The target is a bacterial histidine triad nucleotide-binding protein.

Target sequence: MSQSKRADCIFCKIVDKQMPAKVVHEDDRMIAFHDIQPKAKTHVLLIPKKHIESLADVSKEDVELMGELMIKIKEVAIELGVEKSFNVVVNNGSLAGQIIPHLHFHILSGWSGREKV

Starting minibinder, 69 residues: QSFFKSKAEARRTYRNLLEYIAKHVKNPKKAAKYRRRLLEKMKEIEEDVNLEEAEDFALKIMAKAIRDQ

Structure prediction before any mutation:
């Protein structure tokens, strides 16, 4: 199941340089790039290079990677100049708004349409 | 900086995007529209294309295809 979805995953194609992206950061395990339909003044996606379909599919083997993703969010926010005020959003499942089945963290600032939680 | 370094890279990306549209865009009228626009742009690439424009166009169509899957 997940193996065949990886072959069809557009974010994996971005990771493999088979699709374009406006890259903000890239290293051996993750990549951050601008959302092509931004919902805020700043809207960046951070994704692991490993194909994990959703937050619900994260396992104990991914603990170190998840920690590094959280720290990278801070570093990306600093690079983008939004470190004083930003949101991090993860949508899990299609009904919650996840369109691409590849774990991604939205980093947003200047998000005028959001409701406070 | 532009993702496309050559016409060959642009053609490869457009082919990948055509395949993605065929597999994932559910509305057949929209799929046909996006396919037609990509094929027309590929024809322009063969004649004389601004690679930055080709990249921006690919990003635009990719956004629409993701929205419509």
């Amino acid at each position: 199941m997940s193996q065949s979805k990886r072959a069809d995953c557009i974010f994996c194609k971005i990771v493999d340089k088979q699709m374009p992206a406006k890259v903000v950061h890239e290293d051996d395990r993750m990549i951050a790039f601008h959302d092509i339909q931004p919902k805020a003044k700043t809207h960046v996606l951070l994704i692991p290079k490993k194909h994990i379909e959703s937050l619900a599919d994260v396992s104990k083997e991914d603990v170190e990677l998840m920690g590094e993703l959280m720290i990278k969010i801070k570093e990306v926010a600093i690079e983008l100049g939004v470190e004083k005020s930003f949101n991090v959003v993860v949508n899990n499942g299609s009904l919650a708004g996840q369109i691409i089945p590849h774990l991604h963290f939205h980093i947003l600032s200047g998000w005028s349409g959001r409701e406070k939680v | 900086q532009s993702f496309f370094k050559s016409k060959a890279e642009a053609r490869r990306t457009y082919r990948n995007l055509l395949e993605y549209i065929a597999k994932h865009v559910k509305n057949p009228k929209k799929a046909a529209k996006y396919r037609r626009r990509l094929l027309e742009k590929m024809k322009e690439i063969e004649e004389d294309v601004n690679l930055e424009e080709a990249e921006d166009f690919a990003l635009k169509i990719m956004a629409k295809a993701i929205r419509d899957q």

All structures and binding effects described here, however plausible, were computed rather than measured.

## Mutant 1: L17F/Y20S

The predicted affinity of the L17F/Y20S mutant came out far behind that of the starting design. In the binder's first helix, Leu17 had rested against target Met19, and Tyr20 against target Ile10. The mutant could not be placed on the target with confidence, so its contacts are unknown. Crowding by phenylalanine or loss of the tyrosine ring may have been responsible. The starting design remained the parent sequence, the base for further edits.

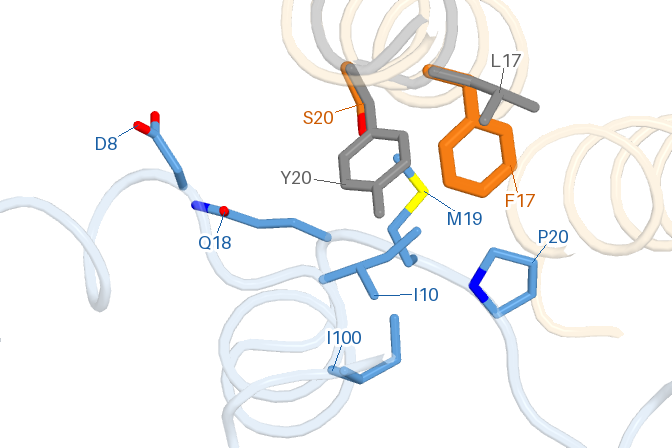
L17F/Y20S overlaid on the parent's pose, with old side chains in gray, new ones in orange, and target residues including Ile10 and Met19 in blue. Only one of the repeated predictions is pictured each time, with dashes for its possible hydrogen bonds; the text goes by what most predictions agree on, which may be fewer bonds.

## Mutant 2: R15L/A63G

The R15L/A63G mutant was predicted to bind more tightly than the parent sequence. Position 15, in helix 1, made no lasting target contact as arginine or leucine. In helix 3, Ala63 had leaned on target Ile36 and Gln37, which glycine only grazed. Binder Asn16 also lost its hydrogen bond to the backbone of target Gln18. These thinner contacts do not explain the gain, and neither edit can be credited alone. Both were carried forward.

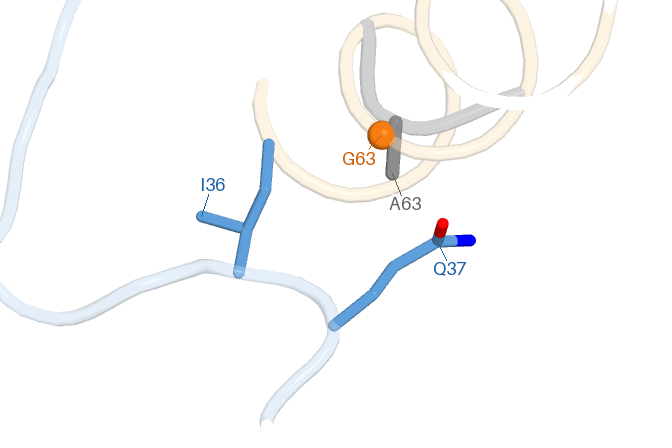
A63G beside target Ile36 and Gln37.

## Mutant 3: E9Q

E9Q was predicted to be beneficial for binding, relative to the parent sequence. Glu9, in the binder's first helix, had no consistent partner on the target, while glutamine just reached target Lys17. Removing a negative charge near a lysine is not an obvious way to gain affinity, and so faint a contact leaves the reason unclear. The edit joined the parent sequence.

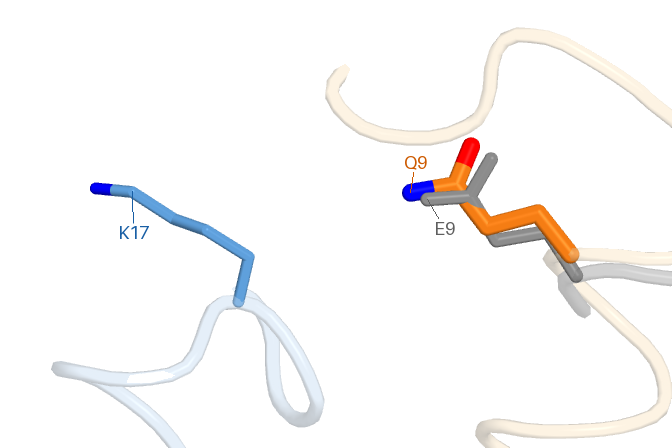
E9Q with target Lys17.

## Mutant 4: F3Y/K23N

F3Y/K23N was evaluated for its effect on binding, and the computed verdict was unfavorable. Phe3, in a binder loop, lay against target Lys17, Met19 and Pro20. Tyrosine kept those contacts and added hydrogen bonds to the target backbone at Lys17, Gln18 and Met19. In helix 1, however, replacing Lys23 with the shorter, neutral asparagine removed a salt bridge to target Asp8. That loss may have outweighed the new bonds, and the pair was dropped.

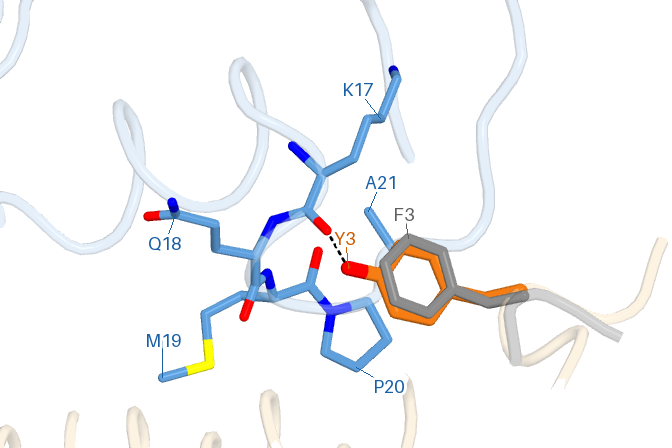
F3Y alongside the target stretch from Lys17 to Ala21.

## Mutant 5: F3I/R67Q

In modelled affinity, F3I/R67Q fell behind the parent sequence. Binder Ile3 met target Lys17, Met19 and Pro20, as phenylalanine had, and position 67 in helix 3 skimmed target Gln37 before and after. Binder Glu55 even gained contact with target Pro20. A flat ring may cover this target loop better than a branched side chain, but the contacts show no clear cause. Neither edit was kept.

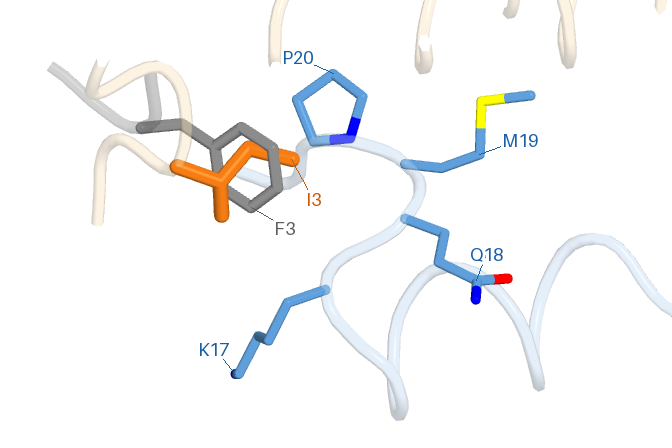
F3I next to target Lys17, Gln18, Met19 and Pro20.

## Mutant 6: L17Q/Y20H

The complex with L17Q/Y20H was predicted to be far weaker than that with the parent sequence. Binder Gln17 still lay against target Met19, but His20 did not hold the contact tyrosine had made with target Ile10. Binder Thr13 also lost touch with target Met19. Both edits put more polar groups against hydrophobic target side chains, which probably suited this face of helix 1 poorly. The parent sequence stood.

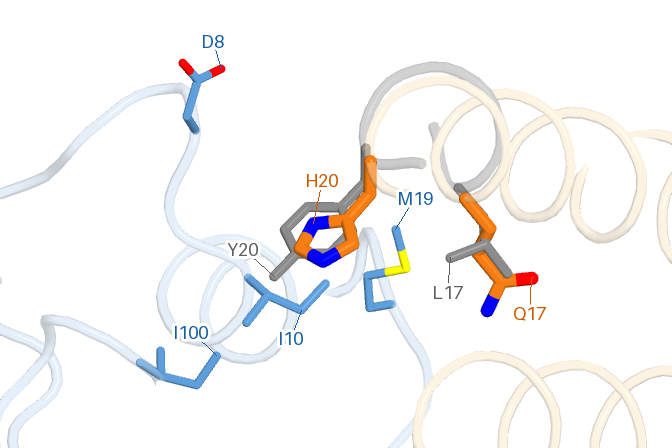
L17Q and Y20H among target Asp8, Ile10, Met19 and Ile100.

## Mutant 7: K23R/A58V

Relative to the parent sequence, K23R/A58V was expected to benefit binding. Arginine at binder position 23 preserved lysine's salt bridge with target Asp8. In helix 3, Ala58 had only brushed target Pro20, whereas valine settled against it. Valine's extra methyl groups plausibly filled a small gap beside the proline ring, although arginine's broader charged group could also have helped. Both edits were retained.

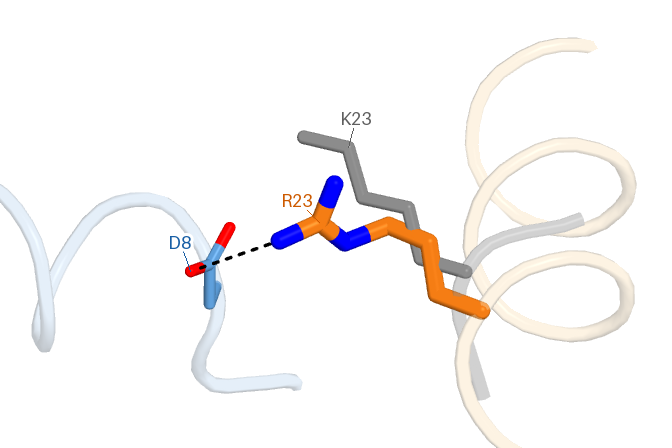
K23R with target Asp8.

## Mutant 8: N16I/L59M

The prediction for N16I/L59M was favorable for binding, compared with the parent sequence. In helix 1, Asn16 had made only glancing contact with target Lys13, Gln18 and Met19, and isoleucine nestled against them. In helix 3, Met59 kept leucine's contacts with target Pro20 and Lys22 and extended to Ala21. Binder Thr13 gained a hydrogen bond to the backbone of target Gln18. Fuller nonpolar coverage from both helices may explain the gain, though the edits' shares cannot be separated. Both entered the parent sequence.

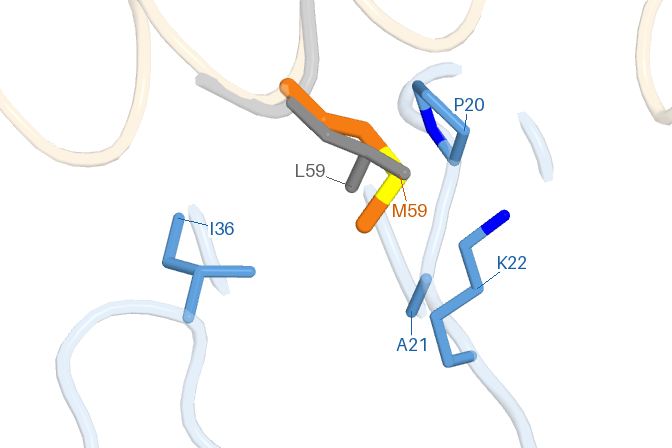
L59M near target Pro20, Ala21, Lys22 and Ile36.

## Mutant 9: F3W/K64N

Set against the parent sequence, F3W/K64N came out behind in computed affinity. Tryptophan in the binder loop kept phenylalanine's contacts with target Lys17, Met19 and Pro20 and added Gln18. Position 64, in helix 3, stayed at the fringe of target Gln37. Elsewhere, binder Glu55 came away from target Pro20, and binder Met59 from target Lys22. The larger ring may have disturbed the seating of helix 3, but so might K64N. The pair was set aside.

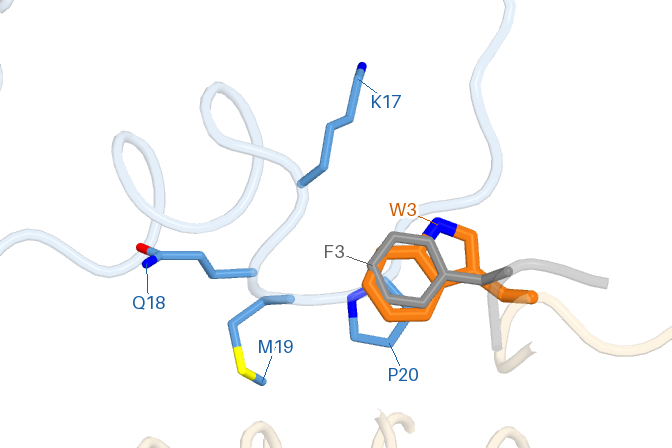
F3W beside the target loop from Lys17 to Pro20.

## Mutant 10: I66L

The I66L mutant was predicted to bind about as tightly as the parent sequence. Ile66, late in the binder's third helix, sat against target Ile10 and Ile100. Leucine made lighter contact with these and with target Ile99. It is the same size and similarly hydrophobic, so the site seemed to tolerate a change in branching. With nothing gained, isoleucine stayed.

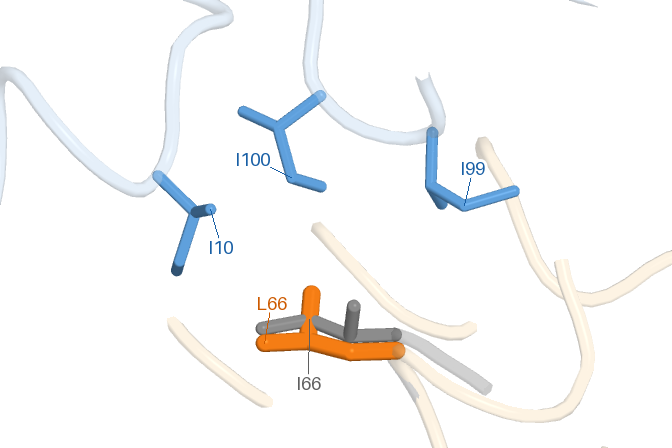
I66L among target Ile10, Ile99 and Ile100.

## Mutant 11: D56L

D56L was modelled as neutral for binding, relative to the parent sequence. Asp56, in the binder's third helix, formed a salt bridge with target Lys22, which leucine merely grazed. Exposed salt bridges often contribute little because water competes for both charges. Binder Glu55 also paired with that lysine in the parent sequence and may have made Asp56 dispensable. The edit was not adopted.

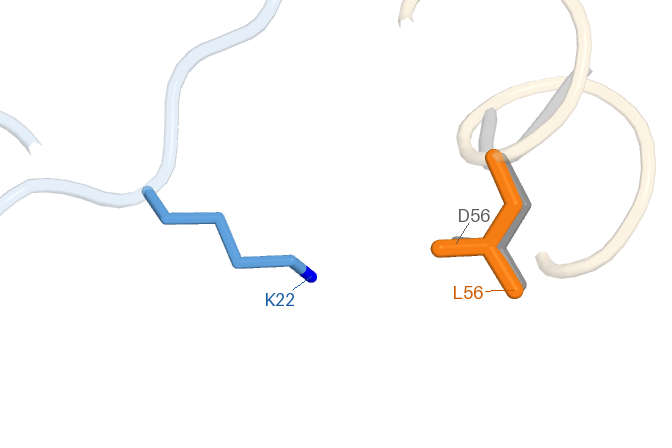
D56L with target Lys22.

## Mutant 12: I16M/G63S

For I16M/G63S, the predicted effect on binding was unfavorable. Binder Ile16 had engaged target Lys13, Gln18 and Met19, but methionine held only Gln18. In helix 3, serine replaced glycine's faint contacts with packing against target Ile36 and hydrogen bonds from its backbone and side chain to target Gln37. The narrower contact at position 16 may have cost more than these bonds repaid, or serine may have carried a cost of its own. The parent sequence was unchanged.

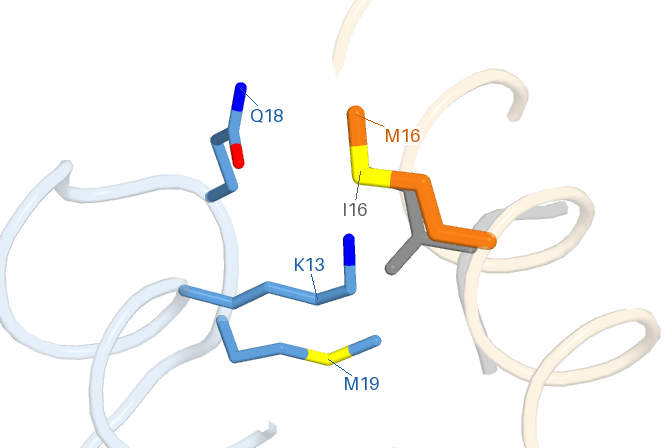
I16M near target Lys13, Gln18 and Met19.

## Mutant 13: V58Y

The computed affinity of V58Y fell far behind that of the parent sequence. Binder Val58 had fitted against target Pro20. Tyrosine reached both Pro20 and Met19 on the target, while binder Glu55 lost its own contact with that proline. As a lone edit, this one can be tied to the outcome: the space probably accommodated a small side chain but not a bulky ring with a polar tip. Valine was kept.

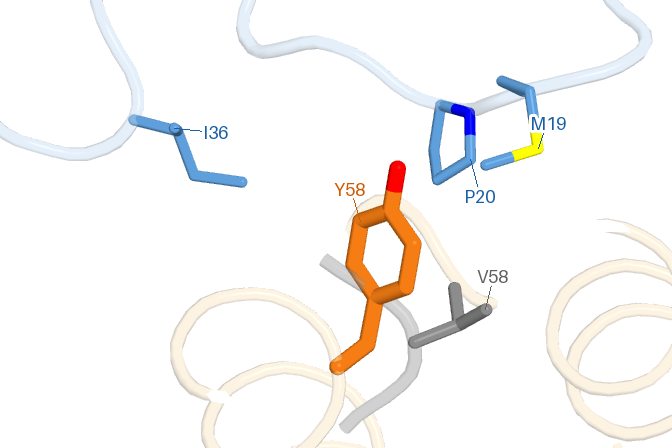
V58Y with target Met19, Pro20 and Ile36.

## Mutant 14: H24N/M59H

The H24N/M59H complex was predicted to hold together far less tightly than that of the parent sequence. In helix 1, asparagine gave up the marginal contact His24 had with target Asp8. In helix 3, His59 kept methionine's contacts with target Pro20 and Ala21 but not Lys22, and binder Glu55 lost its salt bridge to that lysine. A rigid, polar ring may follow this loop less well than leucine or methionine, although M59H was not tested alone. Both edits were discarded.

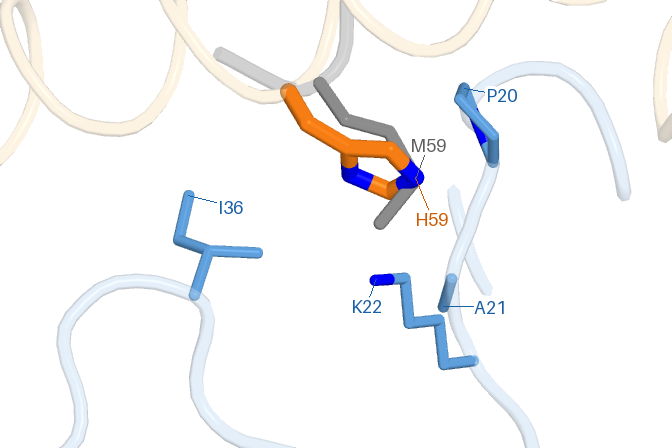
M59H beside target Pro20, Ala21, Lys22 and Ile36.

## Mutant 15: L17V/E55H

L17V/E55H was expected to be strongly detrimental to binding, relative to the parent sequence. Binder Leu17 by now touched target Met19 only lightly, and valine made firmer contact. In helix 3, His55 stayed against target Pro20 but lacked glutamate's salt bridge to target Lys22. Binder Met59 and Ile66 gained contacts with target Met19 and Ile99, respectively, yet binder Phe3 let go of target Lys17, Met19 and Pro20. Losing both the ring's contacts and the charge pair probably outweighed the gains, and neither edit was carried forward.

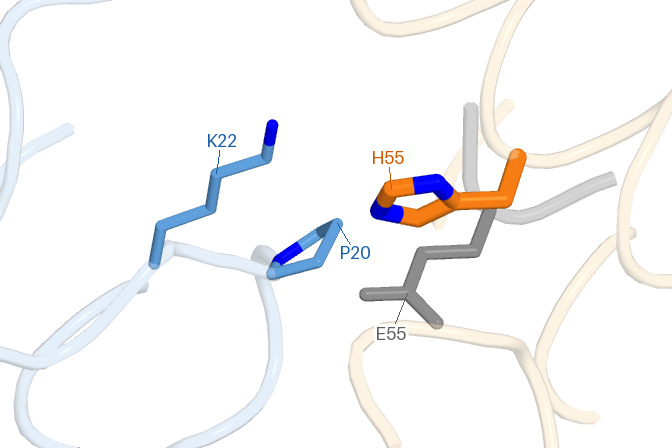
E55H next to target Pro20 and Lys22.

## Mutant 16: Q69S

Q69S was assessed against the parent sequence, and the predicted effect on binding was neutral. Gln69, the binder's last residue, lay against target Ile99 and hydrogen-bonded to its backbone. The shorter serine kept only a passing contact. Chain ends are often mobile, which may be why these interactions counted for little. Glutamine remained.

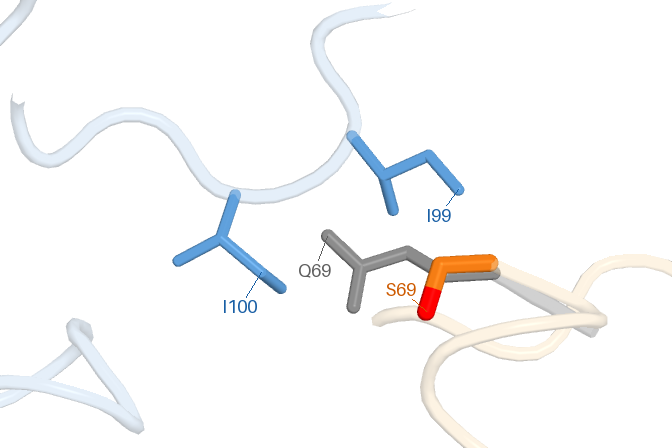
Q69S near target Ile99 and Ile100.

## Mutant 17: Y20R/G63S

In predicted affinity, Y20R/G63S trailed the parent sequence by a wide margin. Binder Arg20 still lay against target Ile10, as tyrosine had, and binder Ser63 again met target Ile36 and hydrogen-bonded to Gln37. Binder Glu55 and Met59 lost their packing with target Pro20 and Lys22, respectively. A flexible, charged side chain was plausibly a poor substitute for tyrosine beside an isoleucine, though serine may have contributed. The pair was not kept.

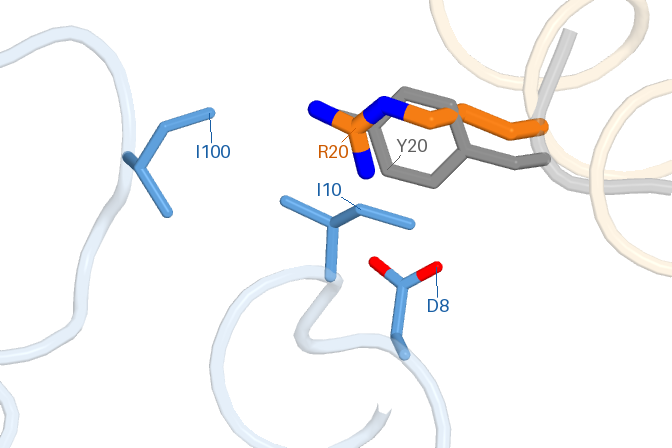
Y20R with target Asp8, Ile10 and Ile100.

## The resulting design

The best design was mutant 8, which carried E9Q/R15L/N16I/K23R/A58V/L59M/A63G. It was predicted to bind far better than the starting design, and its interface was modelled with confidence.

Final sequence: QSFFKSKAQARRTYLILLEYIARHVKNPKKAAKYRRRLLEKMKEIEEDVNLEEAEDFVMKIMGKAIRDQ

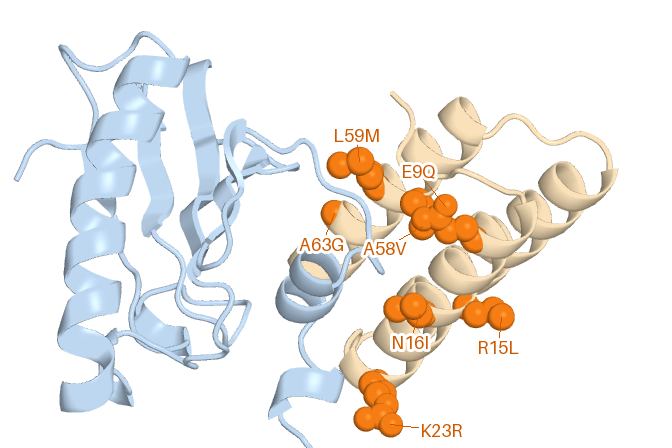
The whole final complex, with the target in pale blue, the binder in pale orange, and side chains that differ from the start as orange spheres.

## What the predictions favor

The predictions favored close nonpolar coverage of the target loop around Met19 and Pro20. On the binder, this came from Phe3, Thr13, a branched Ile16, a compact Val58 and a flexible Met59, with Thr13 also bonding to the backbone of target Gln18. Binder Tyr20, Met62 and Ile66 covered target Ile10, with the methionine also reaching target Met19 and Ile36, and the isoleucine reaching target Ile100. Thr13 and Met62 were never varied, so their importance rests on the structures alone.

Around these patches, the favored designs placed a positive side chain at binder position 23 for target Asp8, and glutamate at 55 for target Lys22. Binder Asp56 and Gln69 could each be replaced with little predicted effect, and leucine served about as well as isoleucine at 66. Glutamine was preferred to glutamate at 9, and Leu15 with Gly63 was favored as a pair, for reasons the contacts did not reveal.

The clearest thing to avoid in the binder was a large ring at position 58. Mutants that replaced Phe3, Leu17 or Tyr20, or introduced histidine at 55 or 59 or serine at 63, also fared worse, though each carried a second edit. Added hydrogen bonds did not ensure a gain, and the predictions generally favored modest additions of hydrophobic contact that left the surrounding packing and charge pairs intact.